# Interface mutations in a minibinder against a DUF3368 protein

The target was a DUF3368 domain-containing protein from Thermoanaerobacteraceae: MKKVKIVCNTSPLIFLNSIDKLDLLEKLFSEVYIPNSVYDEIRKKGEKEKILVNINHLLQKDKYRLYVVKNQMAVLSMLGRLHRGEVEVMVSYLELNADFALLDDLLARNKAQSMGINTIGTLGLLLLGFKKGYVNNLMSLIDQLILKGFWISEDVYGKIMETVERLK

The starting design was a 75-residue minibinder: MRRSSSSFSRRFRRFIRRIFRRLRRRRSRRDFYSAIDDAQIALYLRLLESDDDDNDFEYIIEFQRRLRRARRRLQ

Here is the predicted structure of the unmutated complex.
Amino acid sequence: MKKVKIVCNTSPLIFLNSIDKLDLLEKLFSEVYIPNSVYDEIRKKGEKEKILVNINHLLQKDKYRLYVVKNQMAVLSMLGRLHRGEVEVMVSYLELNADFALLDDLLARNKAQSMGINTIGTLGLLLLGFKKGYVNNLMSLIDQLILKGFWISEDVYGKIMETVERLK
Amino acid sequence: MRRSSSSFSRRFRRFIRRIFRRLRRRRSRRDFYSAIDDAQIALYLRLLESDDDDNDFEYIIEFQRRLRRARRRLQ
Repeated sequence: MKKVKIVCNTSPLIFLNSIDKLDLLEKLFSEVYIPNSVYDEIRKKGEKEKILVNINHLLQKDKYRLYVVKNQMAVLSMLGRLHRGEVEVMVSYLELNADFALLDDLLARNKAQSMGINTIGTLGLLLLGFKKGYVNNLMSLIDQLILKGFWISEDVYGKIMETVERLK
Repeated sequence: MRRSSSSFSRRFRRFIRRIFRRLRRRRSRRDFYSAIDDAQIALYLRLLESDDDDNDFEYIIEFQRRLRRARRRLQ
């Protein structure tokens, strides 16, 4: 099986943690990288949601690694409309020759695509996890994401629900 | 590379053509970017109906290559 590398941004990690599905990352991918600036954002926020404890446990596993961007000038040149975490995800993707960047924000995904960076979001991970049998009660998990502030249009929600019903 | 079911491959190619025809009709950047998320969700839903688990990442990557090509034609 080909090794698939993913570089993770902060927001998807927080959402996956909030529904207790951080383990999808190691189930779907062979190598999971967290840029240092993303880890710093988690450290600043993590005590209230236990995300820091959970991320630190994952980083003890062989599949998970912190990554320090080598080309700091590329990072500096891209700062502006994008936050440093997002920029480090994109630069890390290029330095690591990764397969995916885990990004939810629409502007970040659009910038990544303009740079030739393949992206996947939290919802995409859940749908793939469901296909592979790693996720049960998909609609319940989507509802939990919505309660935690993840936005999904009514049209997208309805299409997912219809598809799940057809697969029964 | 694995041989795919001819039924899935034909449906996947038809799906791709339909999605990209719709994207080409979107003339504003705002409309195009809004439609990209819908197109990516539609891809994931199509993959749910497939029994080909080994090629999911390859289909996602190819789809995104085509999105980038379509995006450049609007720029």

The site centred on a hydrophobic target helix bearing L123, G124, L127 and L128, with K131 and K132 at its end. Binder helix 2 laid I41, Y44, L45 and L48 against this helix and its neighbour, which carried T163. Binder helix 3 covered a second patch around target F100 and reached a polar edge at Q113 and N118.

All structures and binding effects were computed, and no binder was made or assayed. Each mutant was built from and compared with the working design, the best design up to that point.

## 1. I36E and L45R

The model indicated that I36E with L45R weakened the interface. Binder L45 had rested against target K159, I160 and T163. Arginine hydrogen-bonded to T163 but lost I160 and brought its positive charge near target R166, and the binder shifted. Position 36 made no stable contact in either form, so repulsion and poorer packing at 45 offered the likelier explanation.

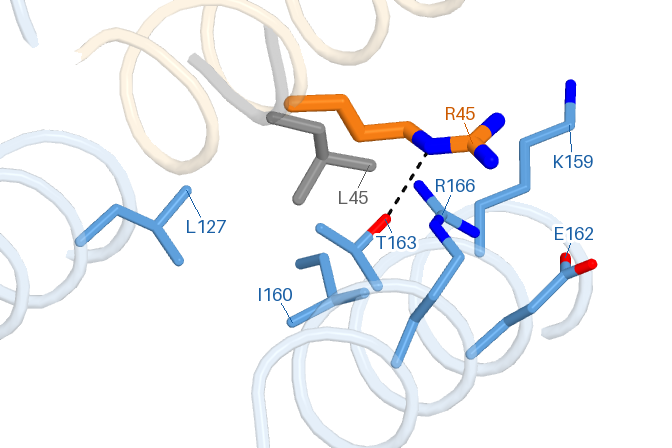
L45R near target K159, I160, T163 and R166, with the old side chain gray, the new one orange and target residues blue. These views use one predicted model apiece and draw its polar contacts as dashes; the text goes by what most predictions agree on, which may be fewer bonds.

## 2. Y44D and L47D

The Y44D/L47D mutant was predicted to perform far worse than the working design. Binder Y44 had covered target I120, G124, L127 and L128, while the L47 backbone hydrogen-bonded to target K131. The mutant could not be placed reliably, leaving its contacts unknown. Burying a carboxylate on so hydrophobic a surface would probably be costly.

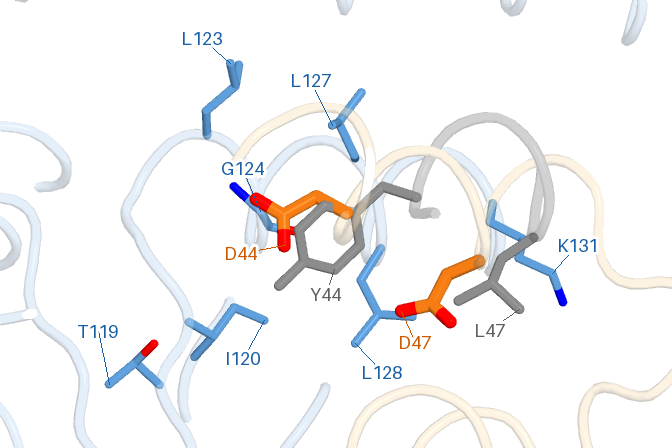
Y44D and L47D beside target I120, G124, L127, L128 and K131.

## 3. L47E and E49M

After L47E and E49M, a large loss in affinity was expected. Binder position 47 lost its backbone hydrogen bond to target K131. At 49, a salt bridge to target R166 gave way to a methionine that only grazed L167. Binder L48, between them, also lost target L127, suggesting that the end of helix 2 had loosened.

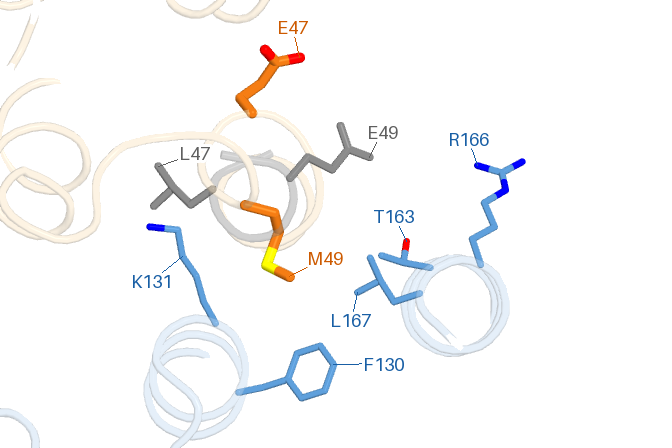
L47E and E49M with target K131, R166 and L167.

## 4. Y33R and S50Y

In the model, Y33R with S50Y left binding about as strong as before, and the pair was not kept. Binder Y33 had leaned on target N110, which arginine only brushed. Loop position 50 scarcely reached target K131 as either serine or tyrosine. Both positions appeared peripheral in this design.

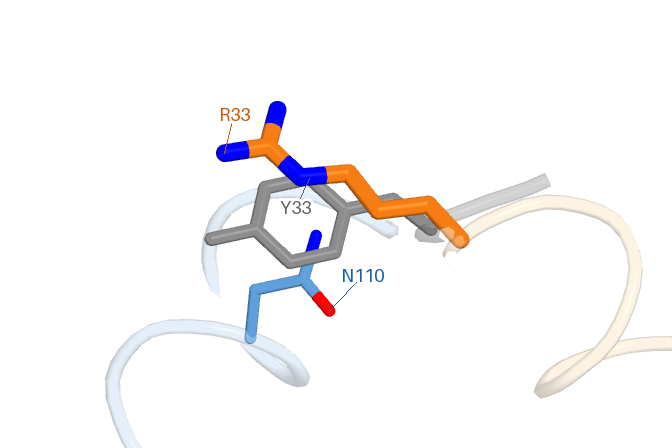
Y33R beside target N110.

## 5. L48Y and R71Q

The L48Y/R71Q mutant fared far worse than the working design in the predictions. Binder L48 had nestled among target L127, F130, K131 and T163. Tyrosine reached L167 but lost L127 and T163, perhaps because its ring was too bulky for that space. On binder helix 3, Q71 gave up the arginine's hydrogen bond to the target N110 backbone, so either mutation could have contributed.

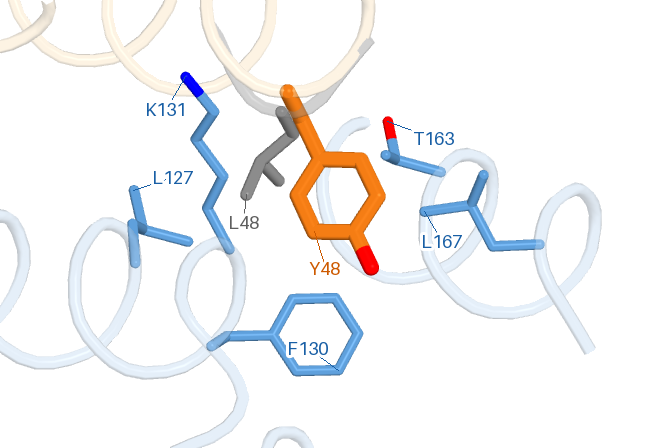
L48Y among target L127, F130, K131, T163 and L167.

## 6. S34Q and Y44I

S34Q and Y44I brought a predicted gain in affinity, and this mutant became the working design. Binder Q34 reached target W151, whereas serine had made no lasting contact. I44 lost target I120 but kept G124, L127 and L128. Binder R30 and Y33 also settled against target L106, and Y33 hydrogen-bonded to N110, although I41 lost target V156. A longer side chain at 34 and a compact hydrophobe at 44 may have seated helix 2 better, but their effects were not separated.

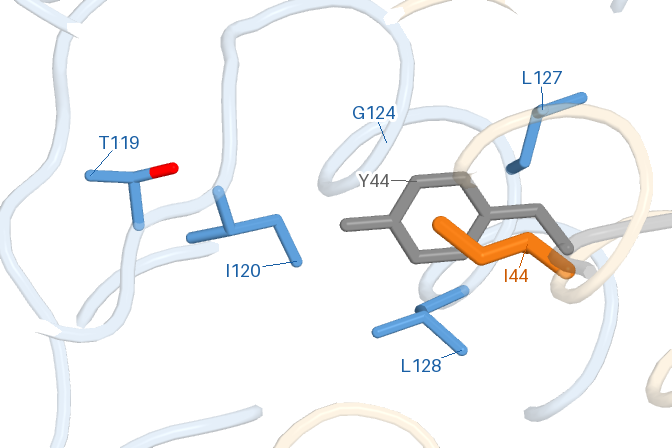
Y44I against target I120, G124, L127 and L128.

## 7. D37Y and E49L

Modelling showed little change in interface strength with D37Y and E49L, and neither was adopted. Binder D37 and E49 had formed salt bridges with target R109 and R166, respectively. Y37 instead lay against target L106 and R109, and L49 against T163, R166 and L167. The added nonpolar contact plausibly offset the lost charge pairs.

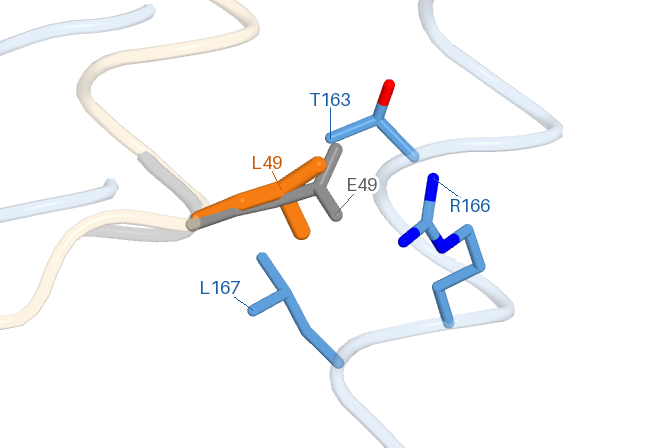
E49L with target T163, R166 and L167.

## 8. D52Q and I61T

The D52Q/I61T mutant was computed to be on par with the working design, which stayed in place. Binder loop residue 52 held target K131 through its backbone, a bond that glutamine preserved. T61, branched like isoleucine, still met target F100 and N118. These retained contacts probably explained the tolerance.

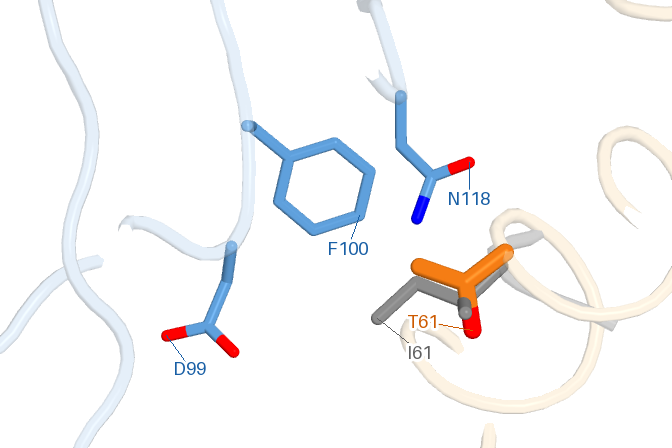
I61T near target D99, F100 and N118.

## 9. L47I and F57A

With L47I and F57A, predicted affinity fell. The ring of binder F57 had spanned target V4, F29, F100 and L128, of which alanine reached only F100. I47 kept the backbone bond to target K131 and added packing there, making the vacated hydrophobic patch the more plausible cause.

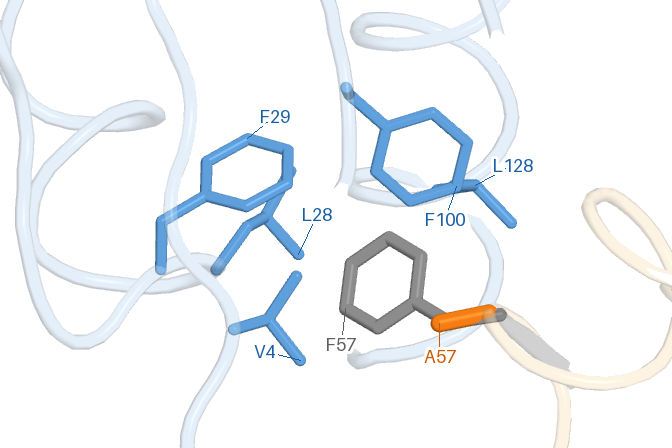
F57A amid target V4, L28, F29, F100 and L128.

## 10. L45A and Q64T

According to the model, L45A with Q64T greatly weakened the interface. Binder A45 lost target K159 and I160 and only skimmed L127 and T163. T64 still touched target N118 but lost Q113 and the hydrogen bond to the T119 backbone, while binder R68 also let go of Q113. Shortening both side chains apparently removed an anchor from each contacting helix.

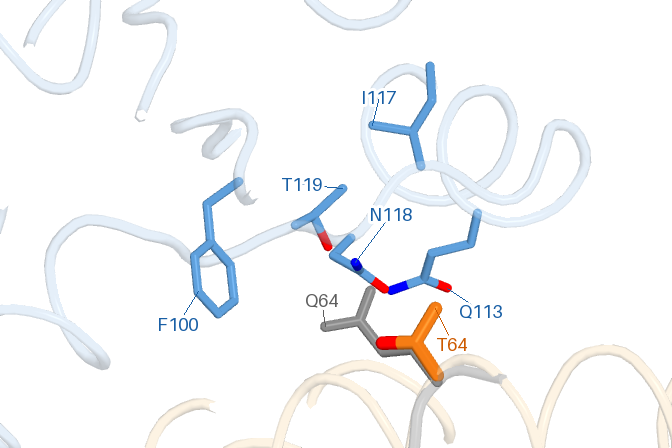
Q64T with target Q113, N118 and T119.

## 11. E49Y and I60T

Against the target, the E49Y/I60T mutant was predicted to do much worse than the working design. Binder Y49 traded the salt bridge with target R166 for contact with L167, while T60 kept target F100 but lost L128. Because loss of that bridge had been tolerated in mutant 7, the bulk of tyrosine or the smaller, more polar threonine seemed a likelier cause.

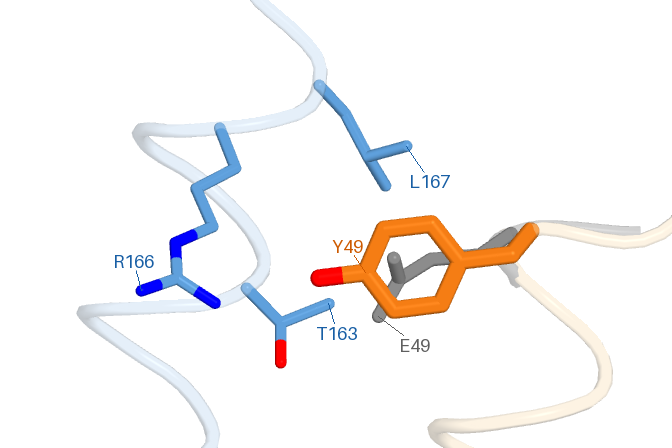
E49Y beside target T163, R166 and L167.

## 12. I41D and L47Y

Following I41D and L47Y, computed affinity dropped sharply. Binder I41 had sat on target L123 and L127, where aspartate made only glancing contact. Y47 retained the backbone bond to target K131, but binder I44 and L48 each lost some packing. A charge within the hydrophobic face of helix 2 probably disturbed its fit.

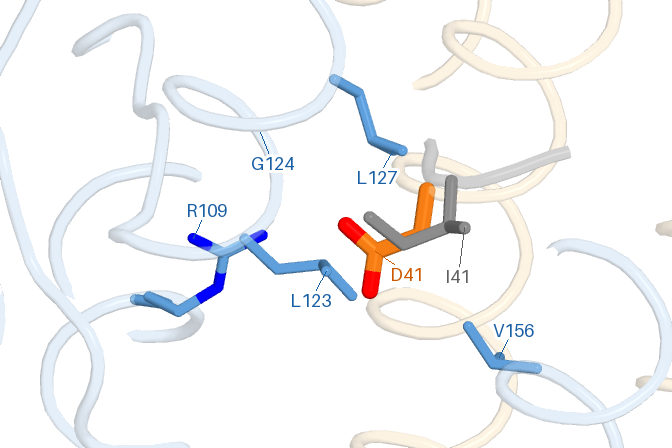
I41D near target R109, L123, L127 and V156.

## 13. I44V and F57G

The modelled interface was weaker with I44V and F57G. Binder V44 kept target L127 and L128 but no longer reached G124. Glycine at 57 left the patch around target F29 and F100 almost uncovered and may also have made helix 3 less stable. Both mutations removed nonpolar bulk, and either could have mattered.

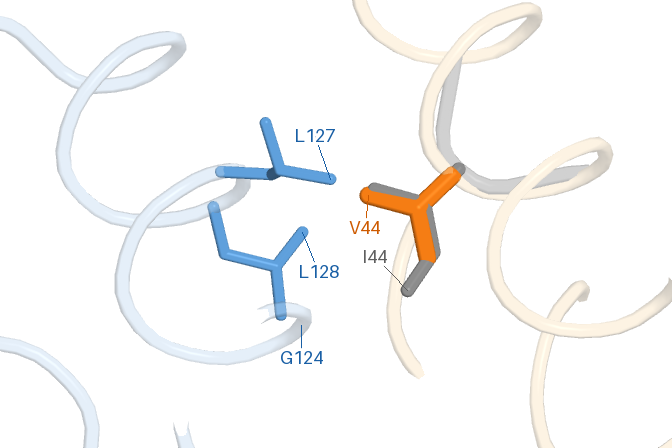
I44V against target G124, L127 and L128.

## 14. L45I and R71Y

The L45I/R71Y mutant was expected to bind less well than the working design. Binder I45 retained target K159, I160 and T163 but lost L127, suggesting that side-chain shape mattered as well as hydrophobicity. Y71 made no stable contact in place of the arginine's hydrogen bond to target N110, and binder Y33 lost its own bond to that residue.

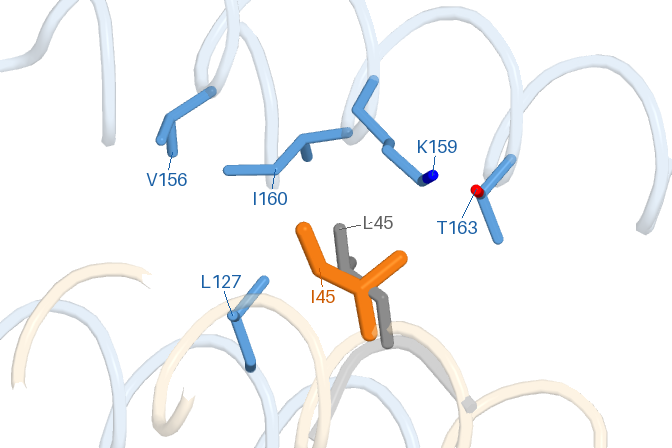
L45I among target L127, K159, I160 and T163.

## 15. L47I and Q64N

After L47I and Q64N, the binder showed a predicted loss in affinity. I47 again preserved the backbone bond to target K131. N64, one methylene shorter than glutamine, hydrogen-bonded to target N118 instead of the T119 backbone, and binder R68 lost target Q113. As with threonine, insufficient reach at 64 was a reasonable explanation.

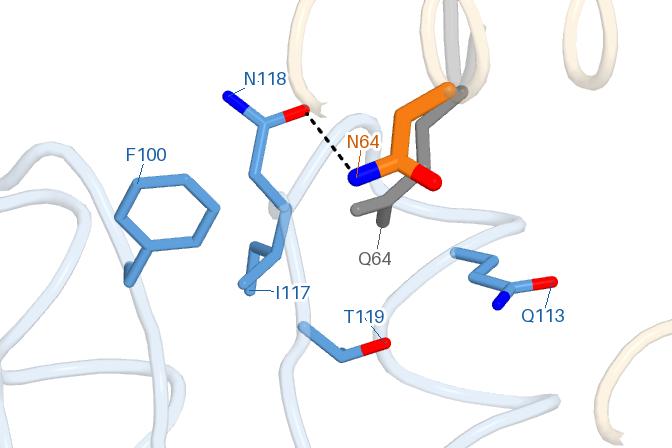
Q64N with target Q113, N118 and T119.

## 16. R11K and R46L

The model found that R11K with R46L strengthened the interface, and both entered the working design. Neither binder position, 11 on helix 1 or 46 on helix 2, contacted the target consistently before or after. Binder D37 gained packing against target L106, but the contacts did not otherwise explain the result.

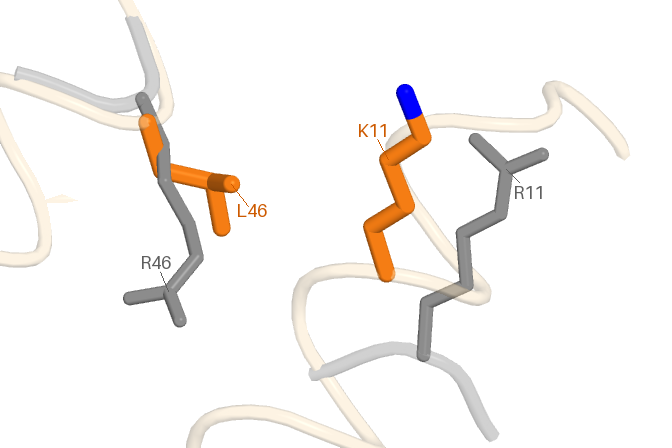
R11K and R46L, with the old binder laid onto the new pose and no target residue near enough to draw.

## 17. D37Y and L47I

The D37Y/L47I mutant roughly matched the working design in predicted binding and was not carried forward. Binder Y37 maintained contact with target L106 and R109 without the salt bridge, while I47 kept the backbone bond to target K131. Together with mutant 7, this suggested that position 37 did not require a charge.

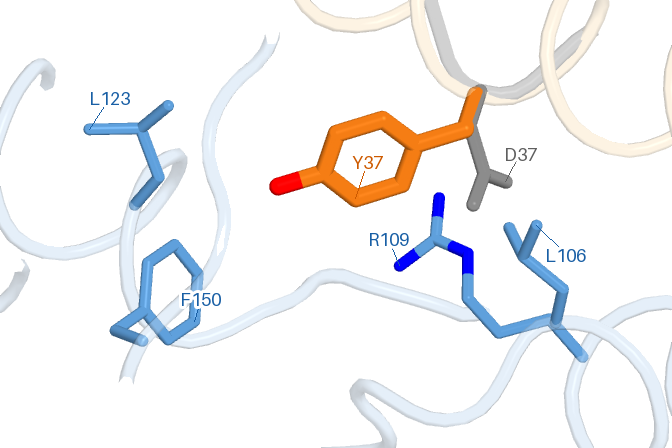
D37Y beside target L106, R109, L123 and F150.

## 18. L47N and D56N

L47N and D56N lowered the expected affinity. Binder D56 had formed salt bridges with target K131 and K132 and touched L128, whereas neutral N56 merely rested against K132. N47 added a hydrogen bond to target K131, but binder D53 lost its backbone bond to K132. The new bond apparently could not make up for the lost charge pairing.

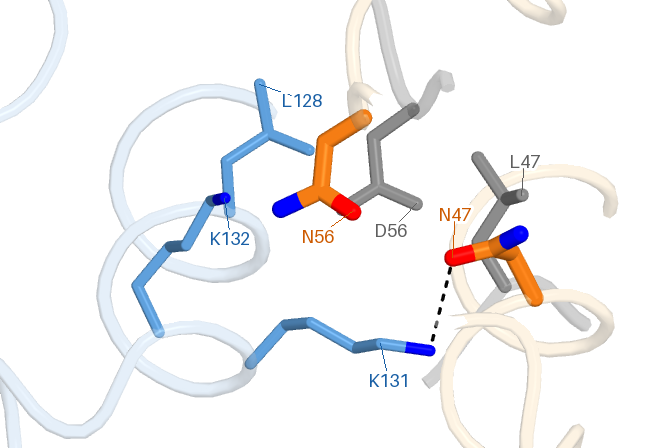
L47N and D56N with target L128, K131 and K132.

## The final design

The best design combined R11K, S34Q, Y44I and R46L and had this sequence: MRRSSSSFSRKFRRFIRRIFRRLRRRRSRRDFYQAIDDAQIALILLLLESDDDDNDFEYIIEFQRRLRRARRRLQ

It was predicted to bind far better than the starting design, and its interface was modelled with confidence.

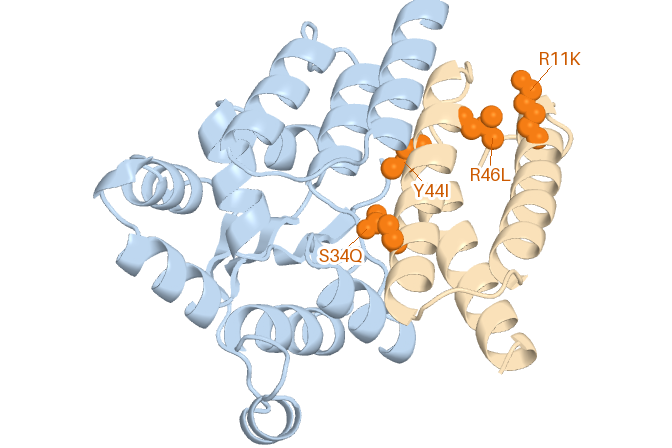
The final complex, with the target pale blue, the binder pale orange and the side chains changed from the start as orange spheres.

## What the target wants from a binder

Because mutations came in pairs, preferences at single positions remained inferences. The predictions favored an aliphatic stripe of I41, I44, L45 and L48 on binder helix 2, fitted around target L127. On helix 3 they favored a large aromatic at 57 and a hydrophobe at 60, covering target F100 and L128.

Around this core, they favored glutamine at binder position 64, long enough to reach the target T119 backbone, and an acid at 56 facing target K131 and K132. Binder arginines at 68 and 71 supplied hydrogen bonds along the polar edge. Q34, beside target W151, was favored together with I44, as was the K11/L46 pair away from the contacts. The binder tolerated Y37, L49, Q52, T61 and I47 in some combinations, without clear gain.

The changes to avoid, by these predictions, were charges at binder positions 41, 44 or 45, smaller side chains at 45, 57, 60 or 64, and loss of the acid at 56. Tyrosine at 48 or 49, an acid at 47 and replacement of R71 also appeared only in mutants predicted to bind more weakly.